# An antibody Fv against a DUF302 domain, substitution by substitution

A lysine on one helix of the target marked the spot where the antibody's heavy and light chains converged. The target was a DUF302 domain-containing protein from Alphaproteobacteria. All structures and effects on binding described here came from computational prediction, so they are plausible guesses rather than measurements.

Target sequence: MTEATTIESAYSFTDTLQRLRSALESKGLTIFAVIDQREAARSVGLDMPPTTLLVYGNPKGGTPLMLAAPDFGLELPLKVLVREDPARKTLVVYLSAKTLEGKHGLPAGLAEKLAGAEPLIAAAVSAGKSN

Starting Fv: VH: EVQLVESGGGLIQPGGSLRLSCVVSGFIISKYMMSWIRQAPGKGLEWVSVIVGPRYIDYADSVKGRFTISRDSSQNTLYLQMNSLRAEDTAVYYCAREYLNVLAWGQGTLVTVSS VL: DIQMTQSPSPLSASVGDRVTITCQASQDIGNNLNWYQQKPGKAPKLLIHDADKLEAGVPSRFSGSGSGTDFTFTISSLQPEDIATYYCQQSDVTRTTFGGGTKVEIK

Structure prediction before any mutation:
């Protein structure tokens, strides 16, 4: 069973989003989309806790994988979810590169090419590790 | 045990053609990223070409248009077809498999291009 | 392509010396850097993977460190059998590239 990786952020929901965007962009990654799920829920008369999906990547890294395994495009670009839990703590959630291994016929070990952003995400939301 | 054995090297004149083979064992070639890497005498390592899955093939600019990487999964063999050979193609050619970002190497086969 | 700049190019040192080789990538490669040892007439042999992980069976005098663009390979106490050329290799993208190599000689 595939499990997501969850990190508790040291920062507020809004600050966590800004720190993640800055960290990813400063390392040359592109933010393709920011999907505010709470705002989407409110647009149809519903509500939910703050929940925002960042869709990000680098075509130089992703394109060879999709050429090697065309249907792997279902897994790209990469995504990171920021949400509040019932205790109003901010959580950062993503599917690690390990969980992508072998999906859609991806050649063995090639998902490791996608693991590079995971340390950036962890550092961006940890207290005392702003460098 | 992962093993890669190159063959097909030799002496060839400029403008000639040569096909290198790499027979692998201990893994199924079609499931892995496979590369050719060369080393001119007394020089460093230079990536030449990669094949990953059915549609991803790439080449170093220095060999693009002259070299063709291919594989035969039924024989567990990687190939490098080298055409229009030049003196600067003189090198030991290594077959390599990449898994979890790490290369496993063959012993190499020497190609000498000399008039 | 990602350029890998390795230094020093040649290096002479005495038995027992601490030897340091550096490798700089032209862009951030995270920890996706490997170190290989090559002795004359032989294929490269992996010593360190993922910047700082020692390969099984490799002596503990070998180590690596760094992340991002700046990486260091160290032999804590040079031994006669360590005469070889050492290469860094980025594995961040499928178009893998190598440093220019550092030939280590005993003197």
């Amino acid at each position: 069973m595939t499990e997501a990786t969850t990190i508790e952020s040291a920062y507020s929901f809004t600050d966590t989003l800004q720190r993640l965007r800055s960290a990813l962009e400063s390392k040359g990654l592109t933010i393709f989309a920011v999907i505010d799920q709470r705002e989407a829920a409110r647009s149809v008369g519903l509500d939910m806790p703050p929940t925002t999906l960042l869709v990000y990547g680098n075509p130089k890294g992703g394109t060879p994988l999709m050429l090697a395994a065309p249907d792997f495009g279902l897994e790209l670009p990469l995504k990171v979810l920021v949400r509040e839990d019932p205790a109003r703590k901010t959580l950062v959630v993503y599917l690690s590169a390990k969980t992508l291994e072998g999906k859609h016929g991806l050649p063995a070990g090639l998902a490791e090419k996608l693991a590079g952003a995971e340390p950036l995400i962890a550092a961006a939301v940890s207290a005392g590790k702003s460098n | 045990e992962v093993q890669l054995v190159e063959s097909g090297g030799g002496l060839i004149q400029p403008g000639g053609s040569l096909r290198l083979s790499c027979v692998v064992s201990g893994f199924i070639i079609s499931k892995y990223m496979m590369s050719w890497i060369r080393q001119a005498p007394g020089k460093g390592l230079e990536w030449v070409s990669v094949i990953v899955g059915p549609r991803y093939i790439d080449y170093a600019d220095s060999v693009k248009g002259r070299f063709t990487i291919s594989r035969d999964s039924s024989q567990n063999t990687l190939y490098l077809q080298m055409n229009s050979l030049r003196a600067e193609d003189t090198a030991v050619y290594y077959c390599a498999r990449e898994y979890l970002n790490v290369l496993a190497w063959g012993q190499g086969t020497l190609v000498t291009v000399s008039s | 392509d990602i350029q890998m700049t390795q230094s020093p190019s040649p290096l002479s040192a005495s038995v027992g010396d601490r030897v340091t080789i550096t490798c700089q990538a032209s862009q951030d490669i995270g920890n996706n850097l490997n170190w290989y040892q090559q002795k004359p007439g032989k294929a490269p042999k992996l010593l360190i993977h993922d910047a700082d992980k020692l390969e099984a069976g490799v002596p503990s005098r070998f180590s690596g460190s760094g992340s991002g663009t700046d990486f260091t390979f160290t032999i804590s106490s040079l031994q006669p059998e360590d005469i070889a050329t050492y290469y860094c290799q980025q594995s961040d993208v499928t178009r893998t590239t190598f440093g220019g190599g550092t030939k280590v000689e005993i003197k």

Residues are numbered sequentially along each chain, not by an antibody numbering scheme. Antibody residues are labelled heavy-chain or light-chain, and each variant was compared with its parent, the best design up to that point.

The lysine was target K113. In the starting model it formed a salt bridge with heavy-chain E98 and hydrogen bonds with heavy-chain N101 and the backbone of light-chain S91. The site also included a loop carrying target P107, A108 and G109, and a nonpolar helical patch around target P64, L67 and A68.

## 1. Heavy-chain K31Y

Heavy-chain K31Y was predicted to be very harmful. In the parent, this CDR-H1 lysine made a backbone-to-backbone hydrogen bond with target A108, whereas the variant could not be placed on the target with confidence. Tyrosine has the same backbone groups, so the old contact alone did not explain the loss. The starting design remained the parent.

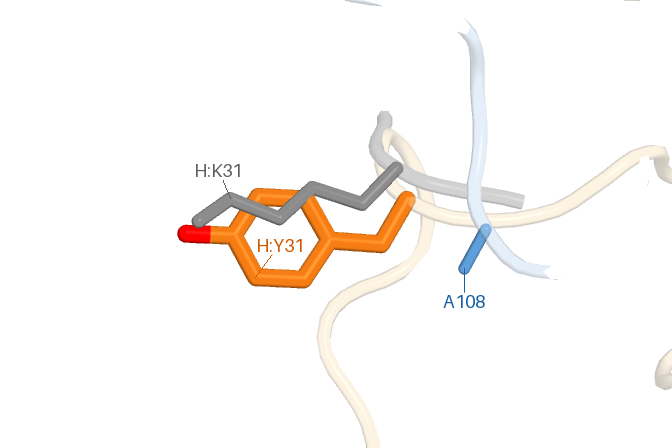
Heavy-chain K31Y laid onto the parent's pose near target A108, with the old side chain gray, the new one orange and the target blue, as in all close-ups. Here and below, any dashes link polar atoms that lie close in one sampled model; the description keeps to bonds found in a majority of the models.

## 2. Heavy-chain Y56L and light-chain T96Y

Together, heavy-chain Y56L and light-chain T96Y underperformed badly in silico. The CDR-H2 tyrosine had rested against target P64 and L67, while the CDR-L3 threonine had no consistent contact. No reliable complex emerged. Lost aromatic packing or added bulk in CDR-L3 could have been responsible, and both substitutions were dropped.

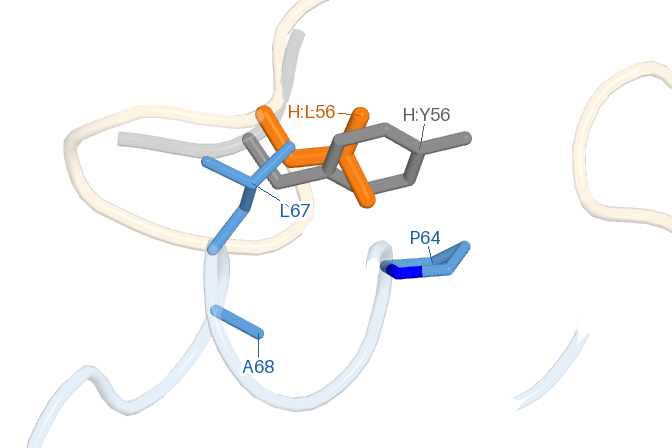
Heavy-chain Y56L with target P64, L67 and A68.

## 3. Heavy-chain R55K

The heavy-chain R55K variant was predicted to bind more weakly and was set aside. This CDR-H2 arginine only grazed target L67, yet with lysine the binding mode became uncertain. The positive charge was preserved, so side-chain shape may have mattered, although so faint a contact explained little.

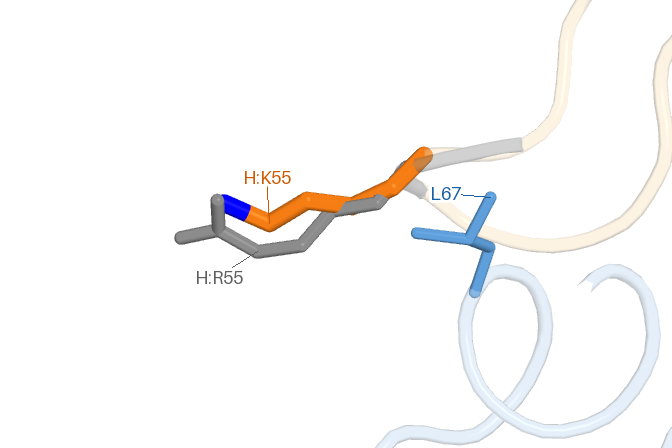
Heavy-chain R55K beside target L67.

## 4. Heavy-chain N101A

With heavy-chain N101A, predicted affinity decreased sharply. The CDR-H3 asparagine had lain against target E112 and hydrogen-bonded to K113. Alanine is shorter and has no polar side-chain group, which probably explained why no dependable pose was found. The asparagine was retained.

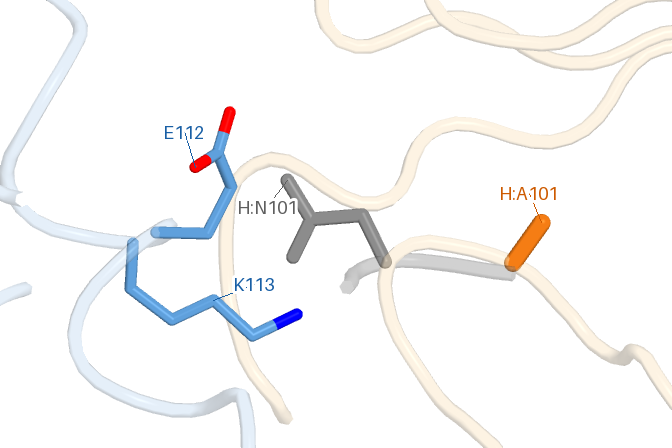
Heavy-chain N101A laid onto the parent's pose, with target E112 and K113.

## 5. Heavy-chain G53Q

Heavy-chain G53Q was predicted to be strongly deleterious. The CDR-H2 glycine lightly touched target A68 and P107, and glutamine left the complex poorly defined. Glycine fits tight spaces and allows backbone angles that other residues disfavor, and either property may have been needed here. The parent was unchanged.

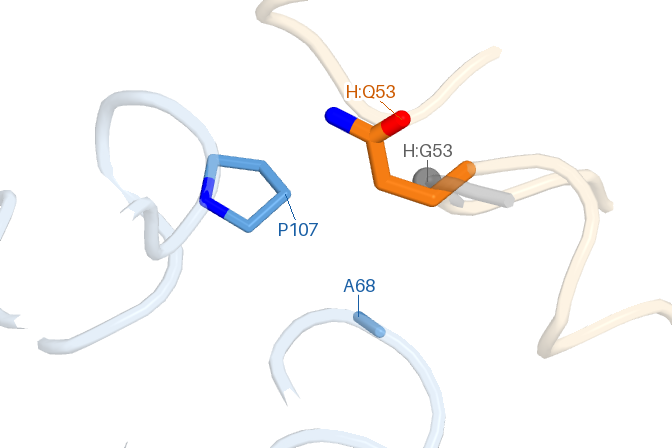
Heavy-chain G53Q near target A68 and P107.

## 6. Heavy-chain Y56I

Heavy-chain Y56I underperformed the parent in silico and was discarded. Tyrosine's packing against target P64 and L67 gave way to an unreliable pose. Isoleucine is hydrophobic, but it lacks the reach and flat face of a ring. As with leucine in variant 2, the result suggested that an aliphatic side chain was a poor replacement on this patch.

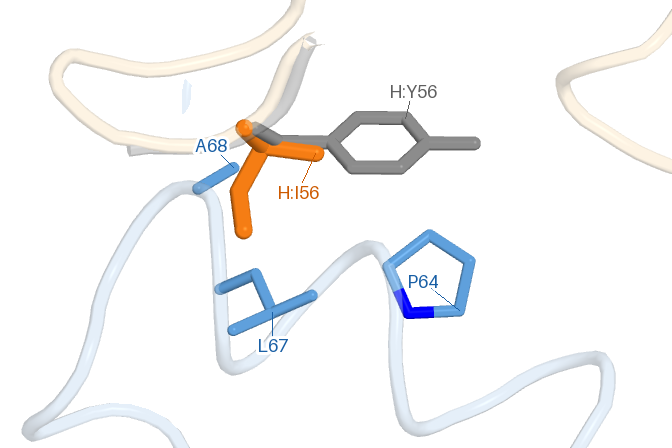
Heavy-chain Y56I laid onto the parent's pose, with target P64, L67 and A68.

## 7. Heavy-chain G53F and N101E

The variant combining heavy-chain G53F and N101E was predicted to bind far more weakly. It had no trustworthy pose to replace the glycine's light touch on target A68 and P107 or the asparagine's contacts with E112 and K113. Phenylalanine might have crowded CDR-H2, and glutamate, though complementary to K113, might have been repelled by E112. The effects could not be separated, and neither substitution was kept.

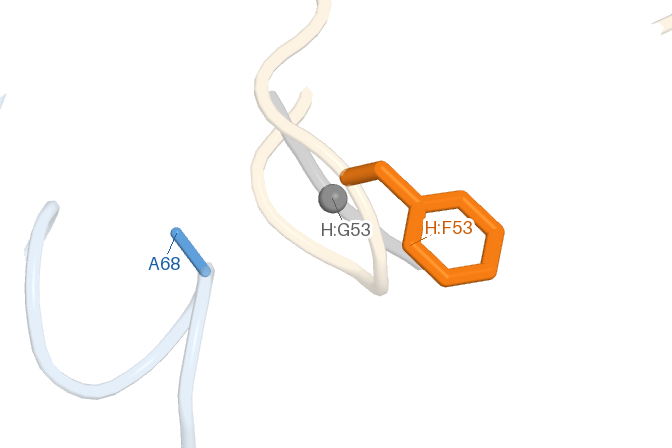
Heavy-chain G53F laid onto the parent's pose beside target A68.

## 8. Heavy-chain E98W

Predicted affinity decreased steeply with heavy-chain E98W. The CDR-H3 glutamate had formed the salt bridge with target K113, and the variant could not be docked convincingly. Tryptophan removed the countercharge and added a large ring, both plausible causes. The glutamate stayed.

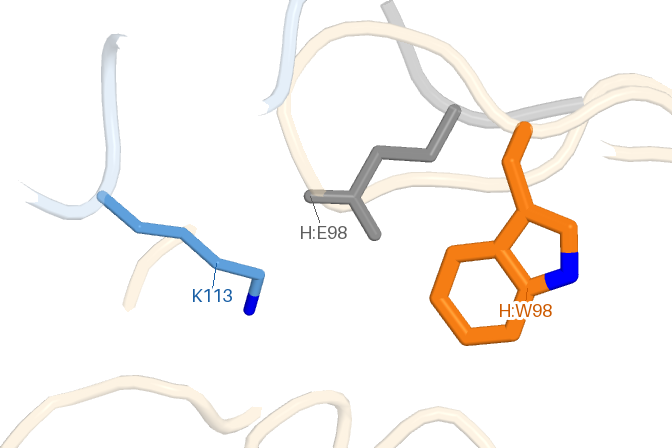
Heavy-chain E98W facing target K113.

## 9. Heavy-chain K31W

Heavy-chain K31W was predicted to be highly deleterious and was not adopted. As with tyrosine, no reliable pose remained in which to look for the backbone bond to target A108. Both aromatic residues may have disturbed CDR-H1 or removed a useful charge, but the contacts did not settle the matter.

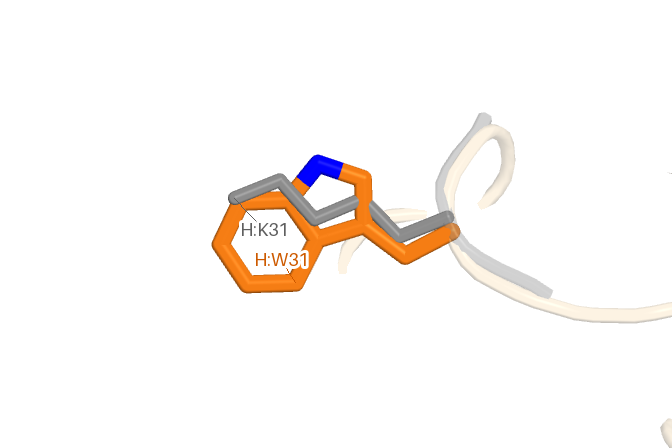
Heavy-chain K31W laid onto the parent's pose, with no target residue close enough to be drawn.

## 10. Light-chain V93E

Light-chain V93E was predicted to be beneficial. The CDR-L3 valine had only brushed target K113, whereas glutamate packed against target K60 and formed a salt bridge with it. A longer, acidic side chain apparently turned an underused position into a partner for another lysine. This variant became the parent.

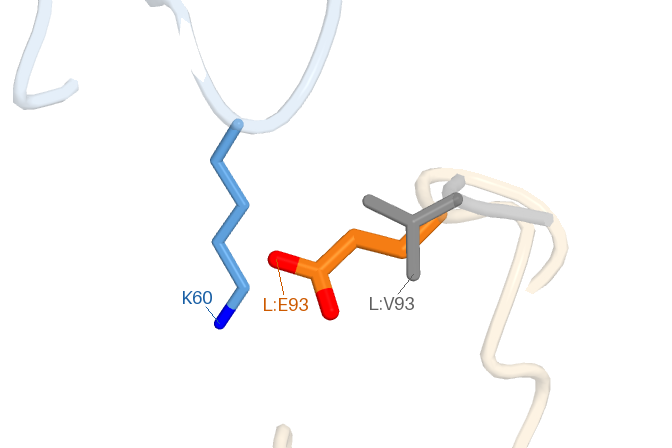
Light-chain V93E with target K60.

## 11. Heavy-chain R55Y

Heavy-chain R55Y outperformed the new parent in silico. In that parent, the arginine lay against target L67 and P70. Tyrosine kept both contacts and gained a backbone-to-backbone hydrogen bond with L67. Heavy-chain P54 also settled against P70, while light-chain T94 lost its contact with target P64. A ring suits such a nonpolar surface, but the backbone bond suggested that the seating of the loop mattered too. The substitution was carried forward.

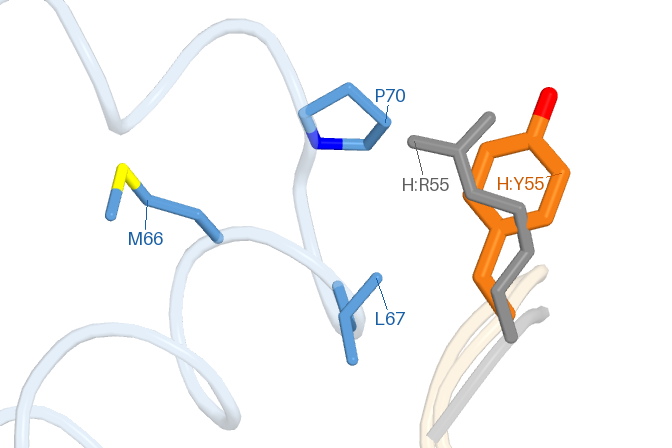
Heavy-chain R55Y with target M66, L67 and P70.

## 12. Heavy-chain Y32F and M33I

Heavy-chain Y32F and M33I together were predicted to be very harmful. In CDR-H1, phenylalanine still packed against target A108, and isoleucine met L110 as methionine had. Light-chain D50 even ceased to lie close to the like-charged target E112. The contacts therefore did not account for the decline. The missing hydroxyl or the branched side chain might have altered the loop's own packing, and the pair was rejected.

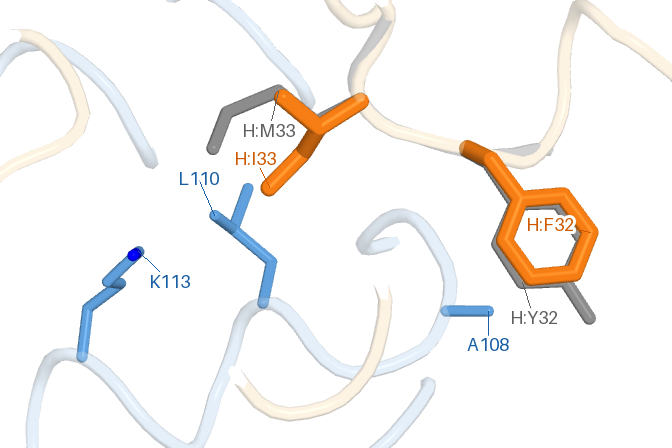
Heavy-chain Y32F and M33I with target A108, L110 and K113.

## 13. Heavy-chain N101K and light-chain G30N

With heavy-chain N101K and light-chain G30N, predicted affinity decreased greatly, and the pose became unreliable. The heavy-chain asparagine had engaged target E112 and K113, while the CDR-L1 glycine had no steady contact. A lysine side chain cannot accept a hydrogen bond from K113 and would repel it. That reading agreed with the alanine result, although the light-chain substitution may have contributed. Neither was kept.

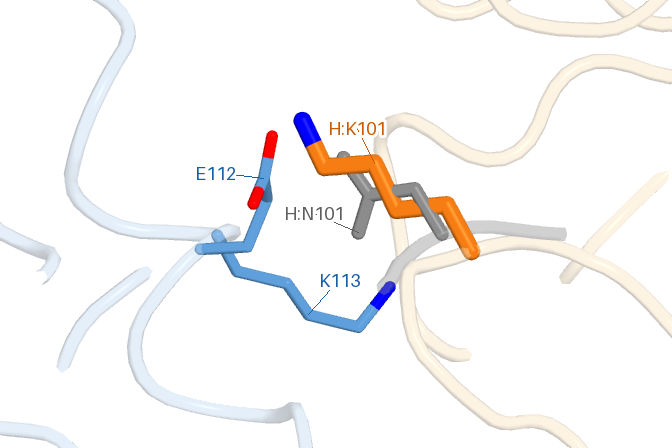
Heavy-chain N101K near target E112 and K113.

## 14. Heavy-chain V52A and L100K

The variant with heavy-chain V52A and L100K was predicted to bind more tightly. The CDR-H2 valine had packed against target A68 and P107, whereas alanine only skimmed these and L67. In CDR-H3, leucine's packing on target G109 gave way to lysine's faint contact with G109 and E112. Meanwhile, heavy-chain Y56 gained contact with A68.

The smaller alanine may have let CDR-H2 settle closer, and lysine may have complemented the acidic E112, though no salt bridge appeared. Neither could be credited alone, and both entered the new parent.

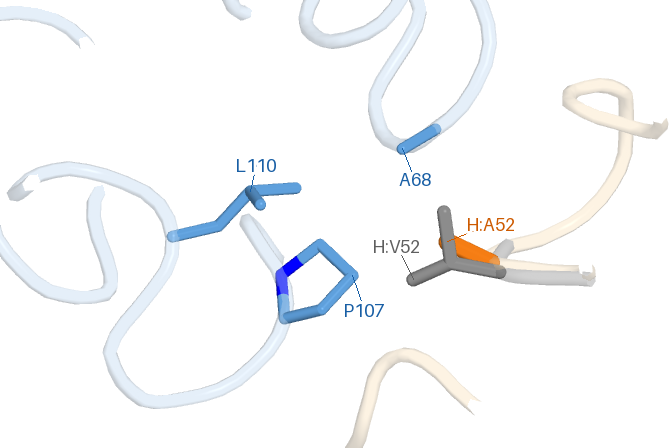
Heavy-chain V52A with target A68, P107 and L110.

## 15. Heavy-chain Y55R

The reversion heavy-chain Y55R was predicted to be roughly neutral. Arginine kept the backbone hydrogen bond and packing with target L67 but lost the contact with P70. The bond thus did not require tyrosine, whose earlier advantage seemed to depend on the surrounding sequence. The parent kept its tyrosine.

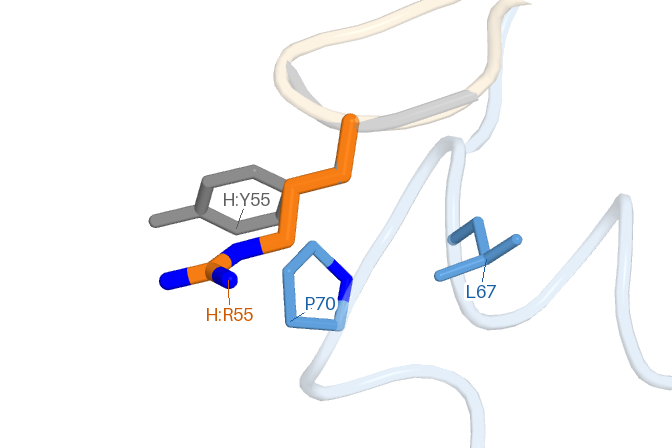
Heavy-chain Y55R with target L67 and P70.

## 16. Heavy-chain G53R

Heavy-chain G53R was predicted to be deleterious. Glycine's slight contacts with target A68 and P107 became equally slight ones with L67 and A68. The long, charged side chain found no evident partner, and it may have cost the loop flexibility. The parent stood.

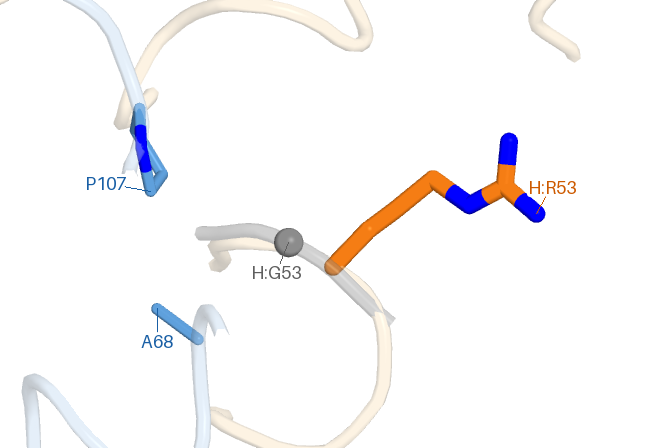
Heavy-chain G53R near target A68 and P107.

## 17. Heavy-chain G53N

Heavy-chain G53N underperformed by a wide margin in silico and was dropped. Where glycine had sat close to target A68 and P107, asparagine yielded no credible complex. It did more harm than the larger arginine, so bulk alone was not the explanation. A need for glycine's backbone freedom would fit every substitution tried here.

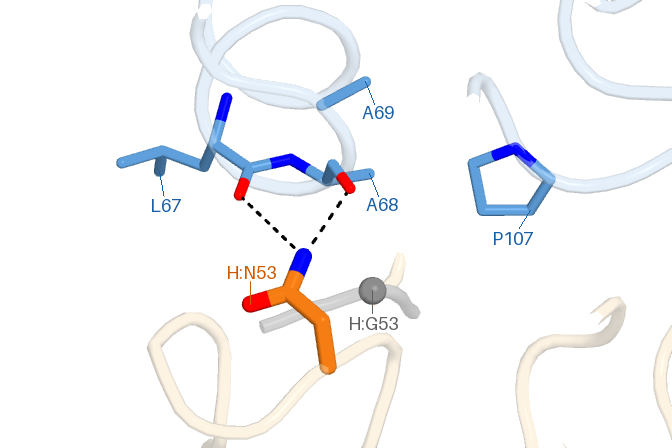
Heavy-chain G53N with target L67, A68, A69 and P107.

## What the target wanted from a binder

The best design was variant 14, which carried light-chain V93E and heavy-chain V52A, R55Y and L100K. It had a confidently modelled interface and was predicted to bind far more tightly than the starting Fv.

Final Fv: VH: EVQLVESGGGLIQPGGSLRLSCVVSGFIISKYMMSWIRQAPGKGLEWVSVIAGPYYIDYADSVKGRFTISRDSSQNTLYLQMNSLRAEDTAVYYCAREYKNVLAWGQGTLVTVSS VL: DIQMTQSPSPLSASVGDRVTITCQASQDIGNNLNWYQQKPGKAPKLLIHDADKLEAGVPSRFSGSGSGTDFTFTISSLQPEDIATYYCQQSDETRTTFGGGTKVEIK

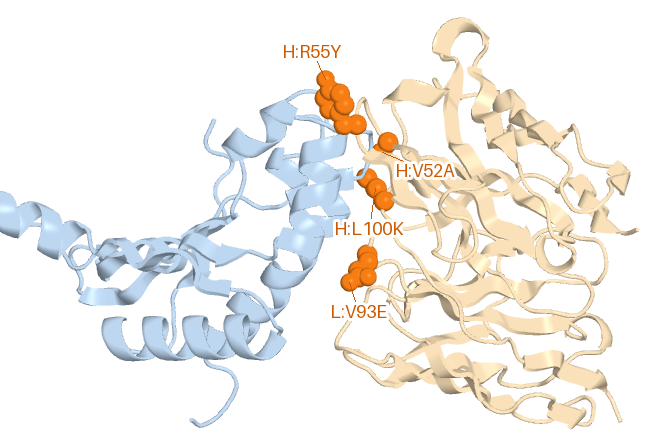
The final complex, with the target pale blue, the binder pale orange and side chains that differ from the start as orange spheres.

The predictions favored acidic partners for the target's lysines: heavy-chain E98 for K113, light-chain E93 for K60 and light-chain D28 for K27, although the last was never varied. Beside target E112 and K113, they favored the neutral amide of heavy-chain N101, with the backbone of light-chain S91 also bonding to K113.

On the nonpolar patch from target P64 to P70, they favored an aromatic residue at heavy-chain 56, tyrosine or, in the final background, arginine at 55, and glycine at 53, with heavy-chain P54 adding packing. The target loop and neighboring L110 were held by the backbone of heavy-chain K31 and by heavy-chain Y32, M33 and Y99. Heavy-chain A52 and K100 were supported only as a pair.

In the heavy chain, the predictions argued against aromatics at 31 or 98, aliphatic replacements at 56, lysine at 55, the Y32F and M33I pair, and replacing G53 or N101.